Engineer: A glutamate juts from a helical face of our target, an archaeal ferritin-like diiron domain-containing protein, and a nanobody is modelled against it.

The target sequence: MTNNNIIEKMNLALGWELRAINMYAHYSANVKGIHRLQLSPMFNTEMTESIEHADIVRKGIVQLGGIPVTERNVHQIIHTTNYKDMLNYSLETEAKAAEVYGELLEIIERSDEQDLYDSIEQIYLAELRSIEEIRLLVDD

The starting nanobody: QVQLQESGGGLVQAGGSLRLSCAASGNILSLGAMGWYRQAPGKEREFVAAISSSGNTEYADSVKGRFTISRDNAKNTVYLQMNSLKPEDTAVYYCASLRKWYWGQGTQVTVSS

In silico complex, binder last:
């Protein structure tokens, strides 16, 4: 009912975005072999998108009078050089982010924050698109 | 309960165009973001396009530049304009509410070479 509930959920989303930034930067640097030429740039693109999403969420938290988290969430980023593992972990991360954003939209829907709702909905749709694009890469 | 009904599918030659419609039985604004998915025989259902409540759009890479999603909230309808159709676009096309995950029955699109 209060802005605190919205802020708490937005900070959960921000924590996932900060983790995604670190994860995609890591996989971009570590992918090896023939797939490096295609996947390193793709991981960098996903990193850039996560930076943009984090910025939107961070500013939204401040506008609501909250304090944005400065650390990514504690969910471990698993080191690997196996490109299929990287893609599956990326898919898991995007799916978790989409789940959080979907729940956040239900909470914001009950408030007067229409501009915030529109911003979060745009991120949610981008997450759905990313999930499908990554899923297609996992399926040869 | 809101129901979704697709129409506008059919047989078309490669390079042709079709316009799909998705009519909602109630207020489409209550469904939030809307989208189109498609399923070819023997394949998984895949994302095609989405449109937000405020009109922002997202497209699968395979259709970007050829397909356009739009919504007419006054008519409770979502559209998919499909241009430059290819045989690989052959599928059953489904309209969906992306928040509620209500699905229509689907409309067949067949693109012949």
């Amino acid at each position: 009912m209060t802005n605190n509930n919205i802020i708490e959920k937005m900070n959960l989303a921000l924590g996932w975005e900060l983790r995604a930034i670190n994860m995609y930067a890591h996989y971009s640097a570590n992918v090896k072999g023939i797939h490096r030429l295609q996947l390193s740039p793709m991981f960098n693109t996903e990193m850039t998108e996560s930076i943009e999403h984090a910025d939107i969420v961070r500013k939204g938290i401040v506008q609501l009078g909250g304090i944005p988290v400065t650390e990514r969430n504690v969910h471990q980023i698993i080191h690997t050089t196996n490109y299929k593992d990287m893609l599956n972990y990326s898919l898991e991360t995007e799916a978790k982010a989409a789940e959080v954003y979907g729940e956040l939209l239900e909470i914001i829907e009950r408030s007067d924050e229409q501009d915030l709702y529109d911003s979060i909905e745009q991120i949610y749709l981008a997450e759905l698109r990313s999930i499908e694009e990554i899923r297609l890469l996992v399926d040869d | 309960q809101v129901q979704l009904q697709e129409s506008g599918g059919g047989l078309v030659q490669a390079g042709g165009s079709l316009r799909l419609s998705c009519a909602a039985s109630g207020n489409i604004l209550s469904l939030g973001a809307m989208g189109w998915y498609r399923q070819a025989p023997g394949k998984e259902r895949e994302f095609v396009a989405a449109i937000s409540s405020s009109g922002n759009t997202e497209y699968a890479d395979s259709v970007k530049g050829r397909f356009t999603i739009s919504r007419d909230n006054a008519k409770n309808t979502v559209y998919l304009q499909m241009n430059s159709l290819k045989p690989e676009d052959t599928a059953v096309y489904y309209c969906a509410s992306l928040r509620k995950w209500y699905w229509g029955q689907g409309t067949q699109v067949t693109v012949s070479s």

How do they meet?

Analyst: That glutamate is target Glu121, which hydrogen-bonds to nanobody Ala33 and Ser53, numbering straight along each chain without an antibody scheme. Nearby, the CDR3 loop meets target Tyr124 and Leu128, while framework Phe47 rests on target Arg129 and Glu132. All structures and binding changes here are computed, with none measured in a lab. Each step is compared with the best design so far.

Engineer: Does mutating Ser52 to Lys and Ser54 to Lys, in CDR2, sacrifice binding strength?

Analyst: Yes, predicted strength falls sharply. Ser52 lies against target Glu121, and Ser54 grazes it and Asp118. Lysines might seem to suit those acids, but no reliable bound arrangement emerges. Crowding is plausible, though neither mutation is tested alone.

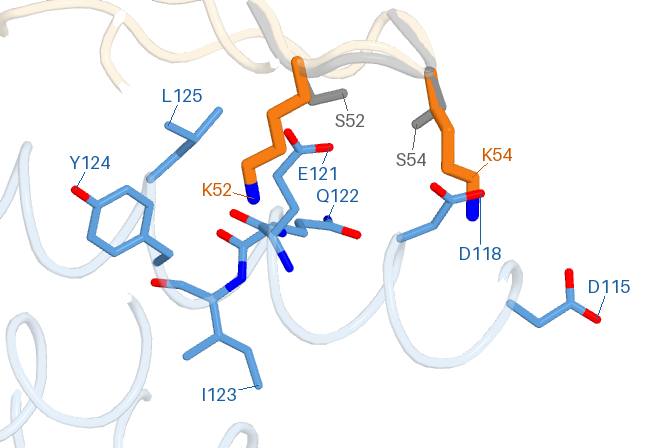
Ser52 to Lys and Ser54 to Lys, overlaid on the earlier pose near target Asp118 and Glu121, with old side chains gray, new ones orange and target residues blue. Only one of the repeated predictions is pictured each time, with dashes for its possible hydrogen bonds; the text goes by what most predictions agree on, which may be fewer bonds.

Engineer: Would Ser53 to Arg, also in CDR2, be a gain or a loss for binding?

Analyst: A predicted gain. Serine's side-chain hydrogen bond to target Glu121 goes, but the backbone one stays. Arginine lies along target Tyr117 and forms a salt bridge with Asp118, so its length and charge both seem useful. It carries forward.

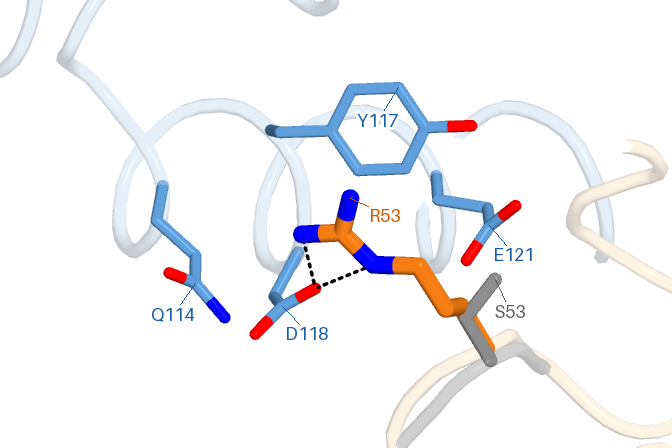
Ser53 to Arg beside target Tyr117, Asp118 and Glu121.

Engineer: Tell me what Arg53 to Gln with Ser54 to Ala does to affinity.

Analyst: The pair lowers predicted affinity. Glutamine keeps the contacts with target Tyr117 and Glu121, while alanine settles against Asp118. The salt bridge disappears with the positive charge, a likely cause, although the two mutations aren't separated. Arg53 stays.

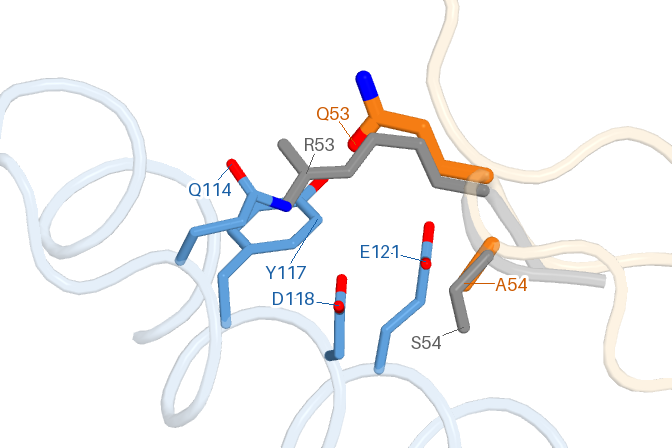
Arg53 to Gln and Ser54 to Ala near target Tyr117, Asp118 and Glu121.

Engineer: Quick sanity check on Leu98 to Phe in CDR3: gain, loss, or wash?

Analyst: A large predicted loss. Leucine touches target Leu128, and its backbone hydrogen-bonds to Tyr124. Phenylalanine reaches target Leu125 as well, but that bond goes, as does the one from nanobody Arg99 to target Tyr117. The ring probably displaces the loop.

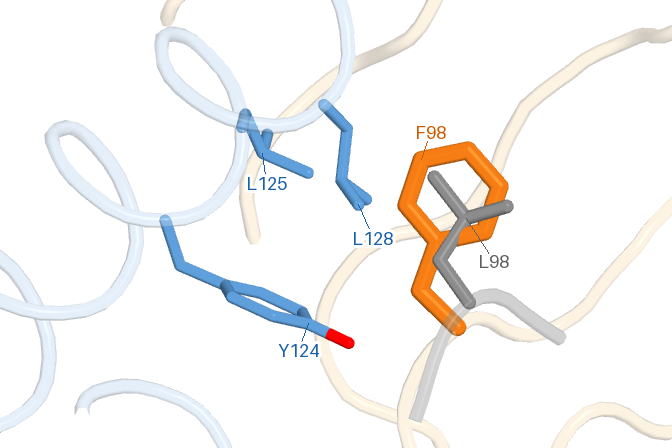
Leu98 to Phe among target Tyr124, Leu125 and Leu128.

Engineer: Indicate whether Ala33 to Arg in CDR1, with Leu98 to Val, raises, lowers, or preserves binding.

Analyst: It lowers predicted binding greatly, leaving no trustworthy pose. Ala33 nestles against target Glu121 and Leu125, where arginine may not fit, and valine branches right beside the backbone that bonds to target Tyr124. Either could be responsible.

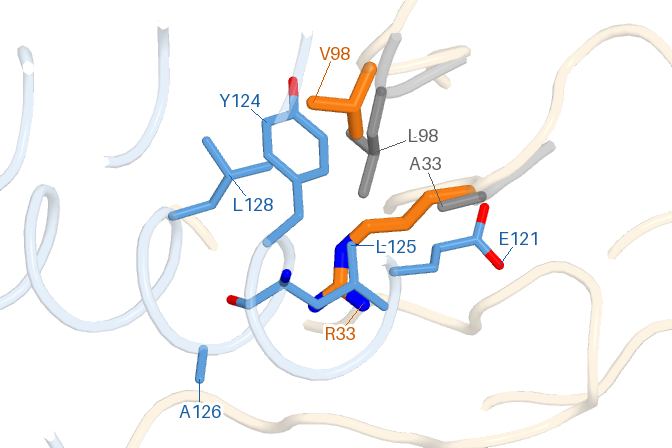
Ala33 to Arg and Leu98 to Val, overlaid on the earlier pose near target Glu121, Tyr124, Leu125 and Leu128.

Engineer: Do Ser54 to Ala and, in CDR3, Arg99 to Ile sacrifice binding strength?

Analyst: No, predicted strength improves. Alanine again rests on target Asp118. Isoleucine gives up arginine's salt bridge to target Glu109 and hydrogen bond to Tyr117, keeps Leu105 and adds Tyr124, nonpolar surfaces that may suit it better. Nanobody Arg53 also gains a hydrogen bond to the backbone of target Gln114, and nanobody Trp101 gains one to Tyr124. Both mutations carry forward and share the credit.

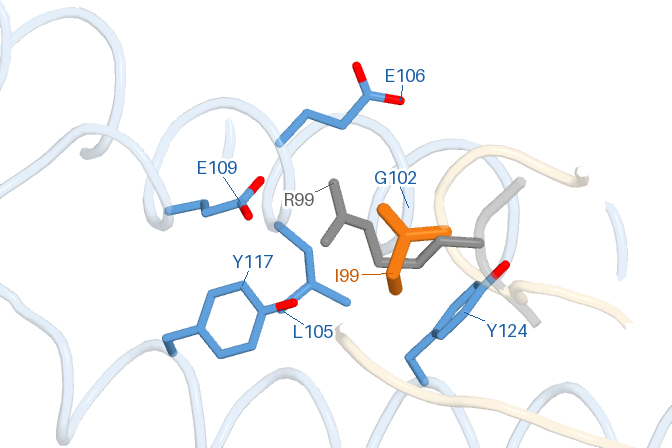
Arg99 to Ile near target Leu105, Glu109, Tyr117 and Tyr124.

Engineer: Would Arg53 to Ser with Leu98 to Phe be a gain or a loss?

Analyst: A heavy predicted loss, with no dependable docking. Serine lacks arginine's reach toward target Gln114, Tyr117 and Asp118, and phenylalanine may again disturb the backbone bond to Tyr124. Each residue has already fared worse than the one it replaces here, so both probably contribute.

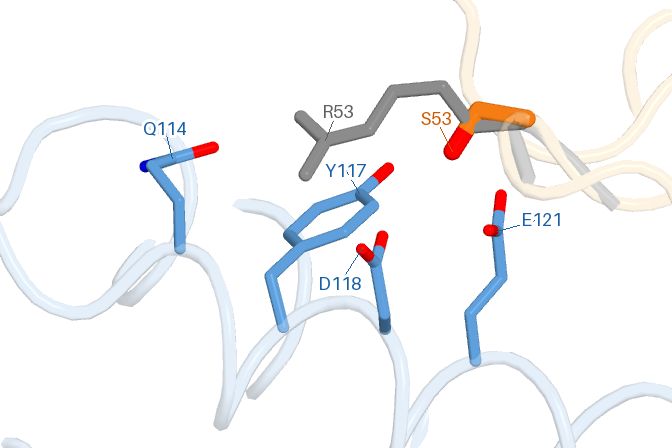
Arg53 to Ser, overlaid on the earlier pose beside target Gln114, Tyr117, Asp118 and Glu121.

Engineer: Tell me what Trp101 to Leu, at the end of CDR3, does to affinity.

Analyst: It lowers predicted affinity. Tryptophan covers target Leu128 and hydrogen-bonds to Tyr124, whereas leucine makes no lasting contact. Being hydrophobic seems insufficient without the indole ring's reach and hydrogen-bond donor. Trp101 stays.

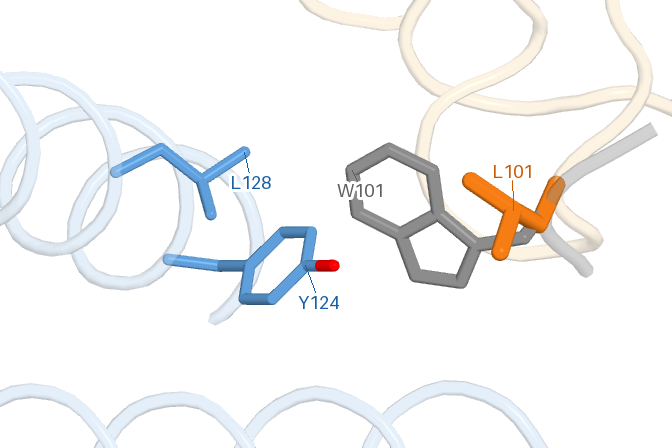
Trp101 to Leu beside target Tyr124 and Leu128.

Engineer: Quick check on Ala50 to Ser, at the start of CDR2: gain, loss, or wash?

Analyst: A predicted gain. Alanine touches target Leu125, while serine only brushes Arg129. Nanobody Ser52 loosens from target Glu121, and nanobody Glu58 leaves Leu125. An unfavorable approach between nanobody Glu46 and target Glu132 also disappears, which may help, but the contacts don't really explain the result. Ser50 joins the best design so far.

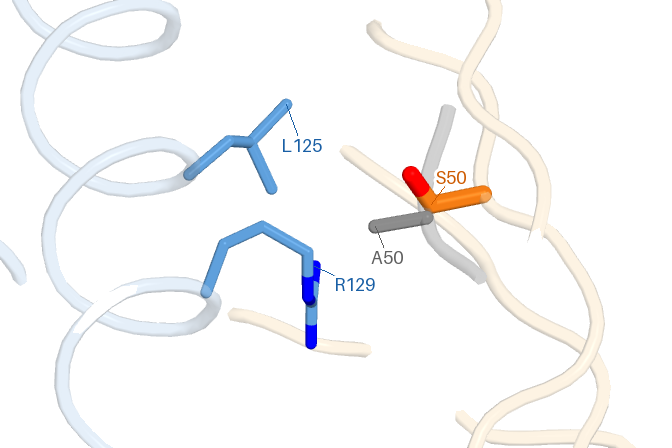
Ala50 to Ser near target Leu125 and Arg129.

Engineer: Indicate whether Leu29 to Phe in CDR1 raises, lowers, or preserves binding.

Analyst: It roughly preserves predicted binding. Neither side chain stays in touch with the target, so the ring presumably has nothing to grip. A new contact between nanobody Lys100 and target Glu106 brings no evident benefit. Leu29 remains.

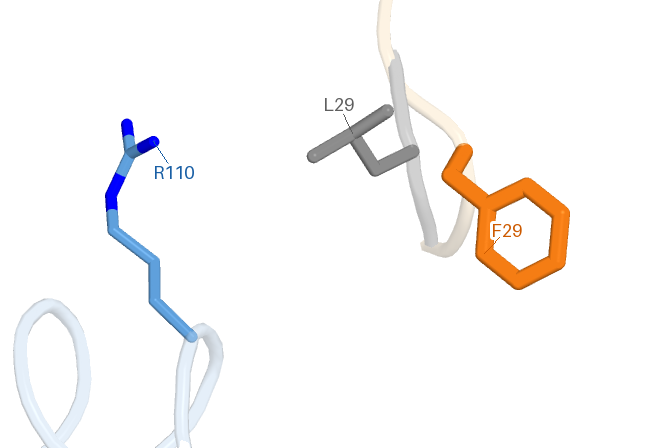
Leu29 to Phe, shown with target Arg110.

Engineer: Does Leu98 to Asn sacrifice binding strength?

Analyst: Yes, some predicted strength is lost. Asparagine keeps the backbone bond to target Tyr124 and even touches Leu128, which leucine by now doesn't, so the contacts alone don't account for it. Perhaps a polar amide is costly beside this nonpolar patch. Leucine stays.

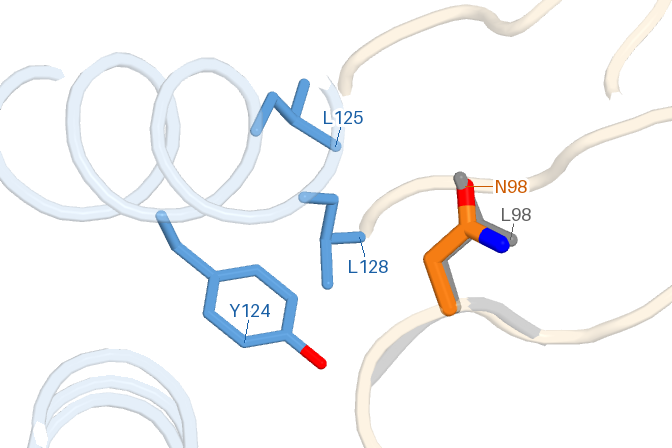
Leu98 to Asn among target Tyr124, Leu125 and Leu128.

Engineer: Would Ser52 to Gln be a gain or a loss?

Analyst: A large predicted loss. Serine only skims target Glu121, Gln122 and Leu125, while glutamine presses on all three. Nanobody Asn56 loses its contact with target Gln122, and nanobody Leu98 now meets Leu125. That suggests the longer side chain shifts the fit.

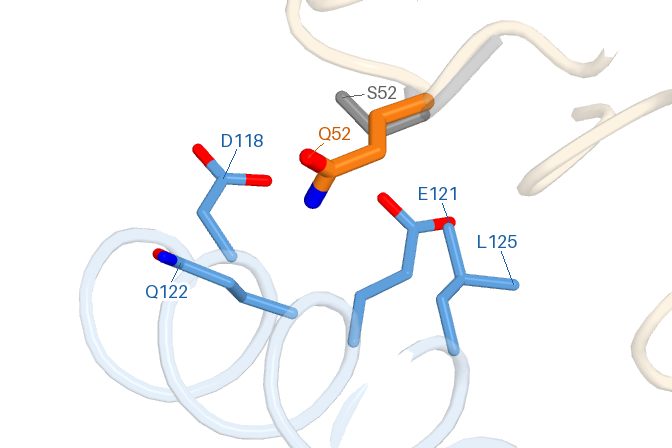
Ser52 to Gln against target Glu121, Gln122 and Leu125.

Engineer: Tell me what Ser52 to His does to affinity.

Analyst: Predicted affinity drops steeply. Histidine leans on target Gln122 and Leu125, with the same knock-on changes at nanobody Asn56 and Leu98. Different chemistry giving the same result points to size as the problem. Ser52 stays.

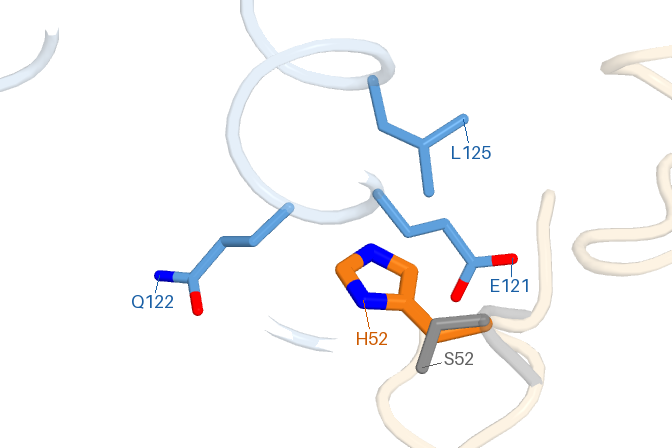
Ser52 to His near target Glu121, Gln122 and Leu125.

Engineer: Quick check on Asn56 to Tyr in CDR2: gain, loss, or wash?

Analyst: A predicted wash. Both side chains lie against target Gln122, and the ring finds no further partner. There seems to be spare room here, but no reward for filling it. Asn56 is retained.

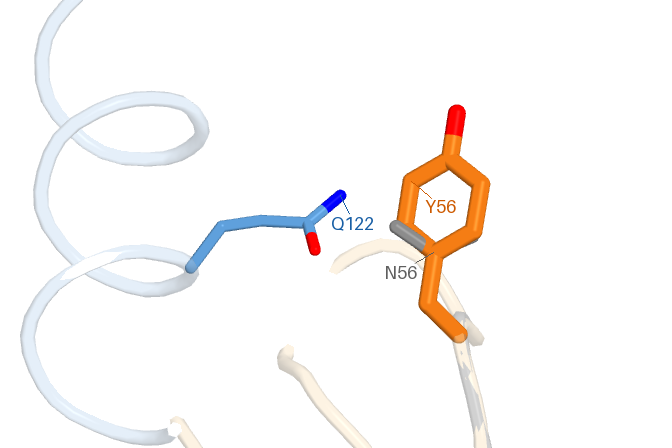
Asn56 to Tyr beside target Gln122.

Engineer: Indicate whether Ser52 to Trp with Leu98 to Ile raises, lowers, or preserves binding.

Analyst: It lowers predicted binding severely, and no convincing complex forms. Tryptophan is far bulkier than the serine tucked beside target Glu121, Gln122 and Leu125, and isoleucine might disturb the backbone bond to Tyr124. Crowding at 52 fits the earlier steps, but the blame can't be divided.

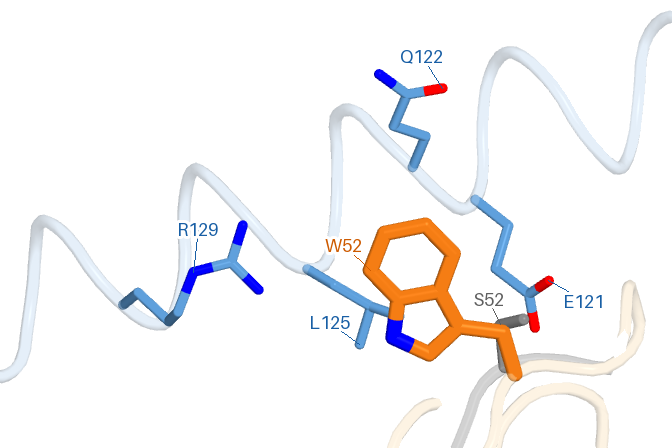
Ser52 to Trp, overlaid on the earlier pose near target Glu121, Gln122, Leu125 and Arg129.

Engineer: Which design comes out best overall?

Analyst: The one carrying Ala50 to Ser, Ser53 to Arg, Ser54 to Ala and Arg99 to Ile. Its predicted binding is far better than the starting design's, and its interface is modelled with confidence.

Its sequence: QVQLQESGGGLVQAGGSLRLSCAASGNILSLGAMGWYRQAPGKEREFVASISRAGNTEYADSVKGRFTISRDNAKNTVYLQMNSLKPEDTAVYYCASLIKWYWGQGTQVTVSS

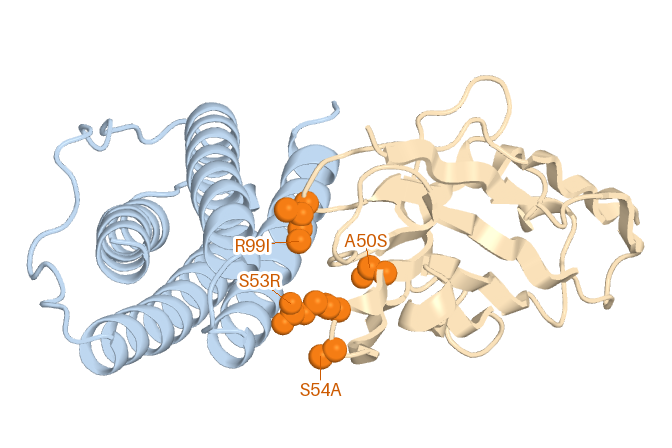
The whole final complex, with the target pale blue, the nanobody pale orange and side chains that differ from the start as orange spheres.

Engineer: So what does this target want from a binder?

Analyst: In CDR2, the predictions favor a long, positive arginine at 53, reaching target Gln114, Tyr117 and Asp118. Its backbone and that of nanobody Ala33 both hold target Glu121. Around it they favor small residues: serine at 50 and 52, and alanine at 54, though that alanine is supported only alongside Ile99.

In CDR3, they favor nonpolar side chains around target Tyr124: leucine at 98 with its backbone bond intact, isoleucine at 99 reaching Leu105, and tryptophan at 101 covering Leu128. In the final model, nanobody Lys100 supplies a salt bridge to target Glu109, and framework Phe47 still rests on target Arg129 and Glu132.

They argue against bulk at 52, phenylalanine or asparagine at 98, and shrinking 53 or 101, while aromatic rings at 29 and 56 add nothing. Extra contact is a poor guide here, since several variants touch more of the target and are predicted to bind less well.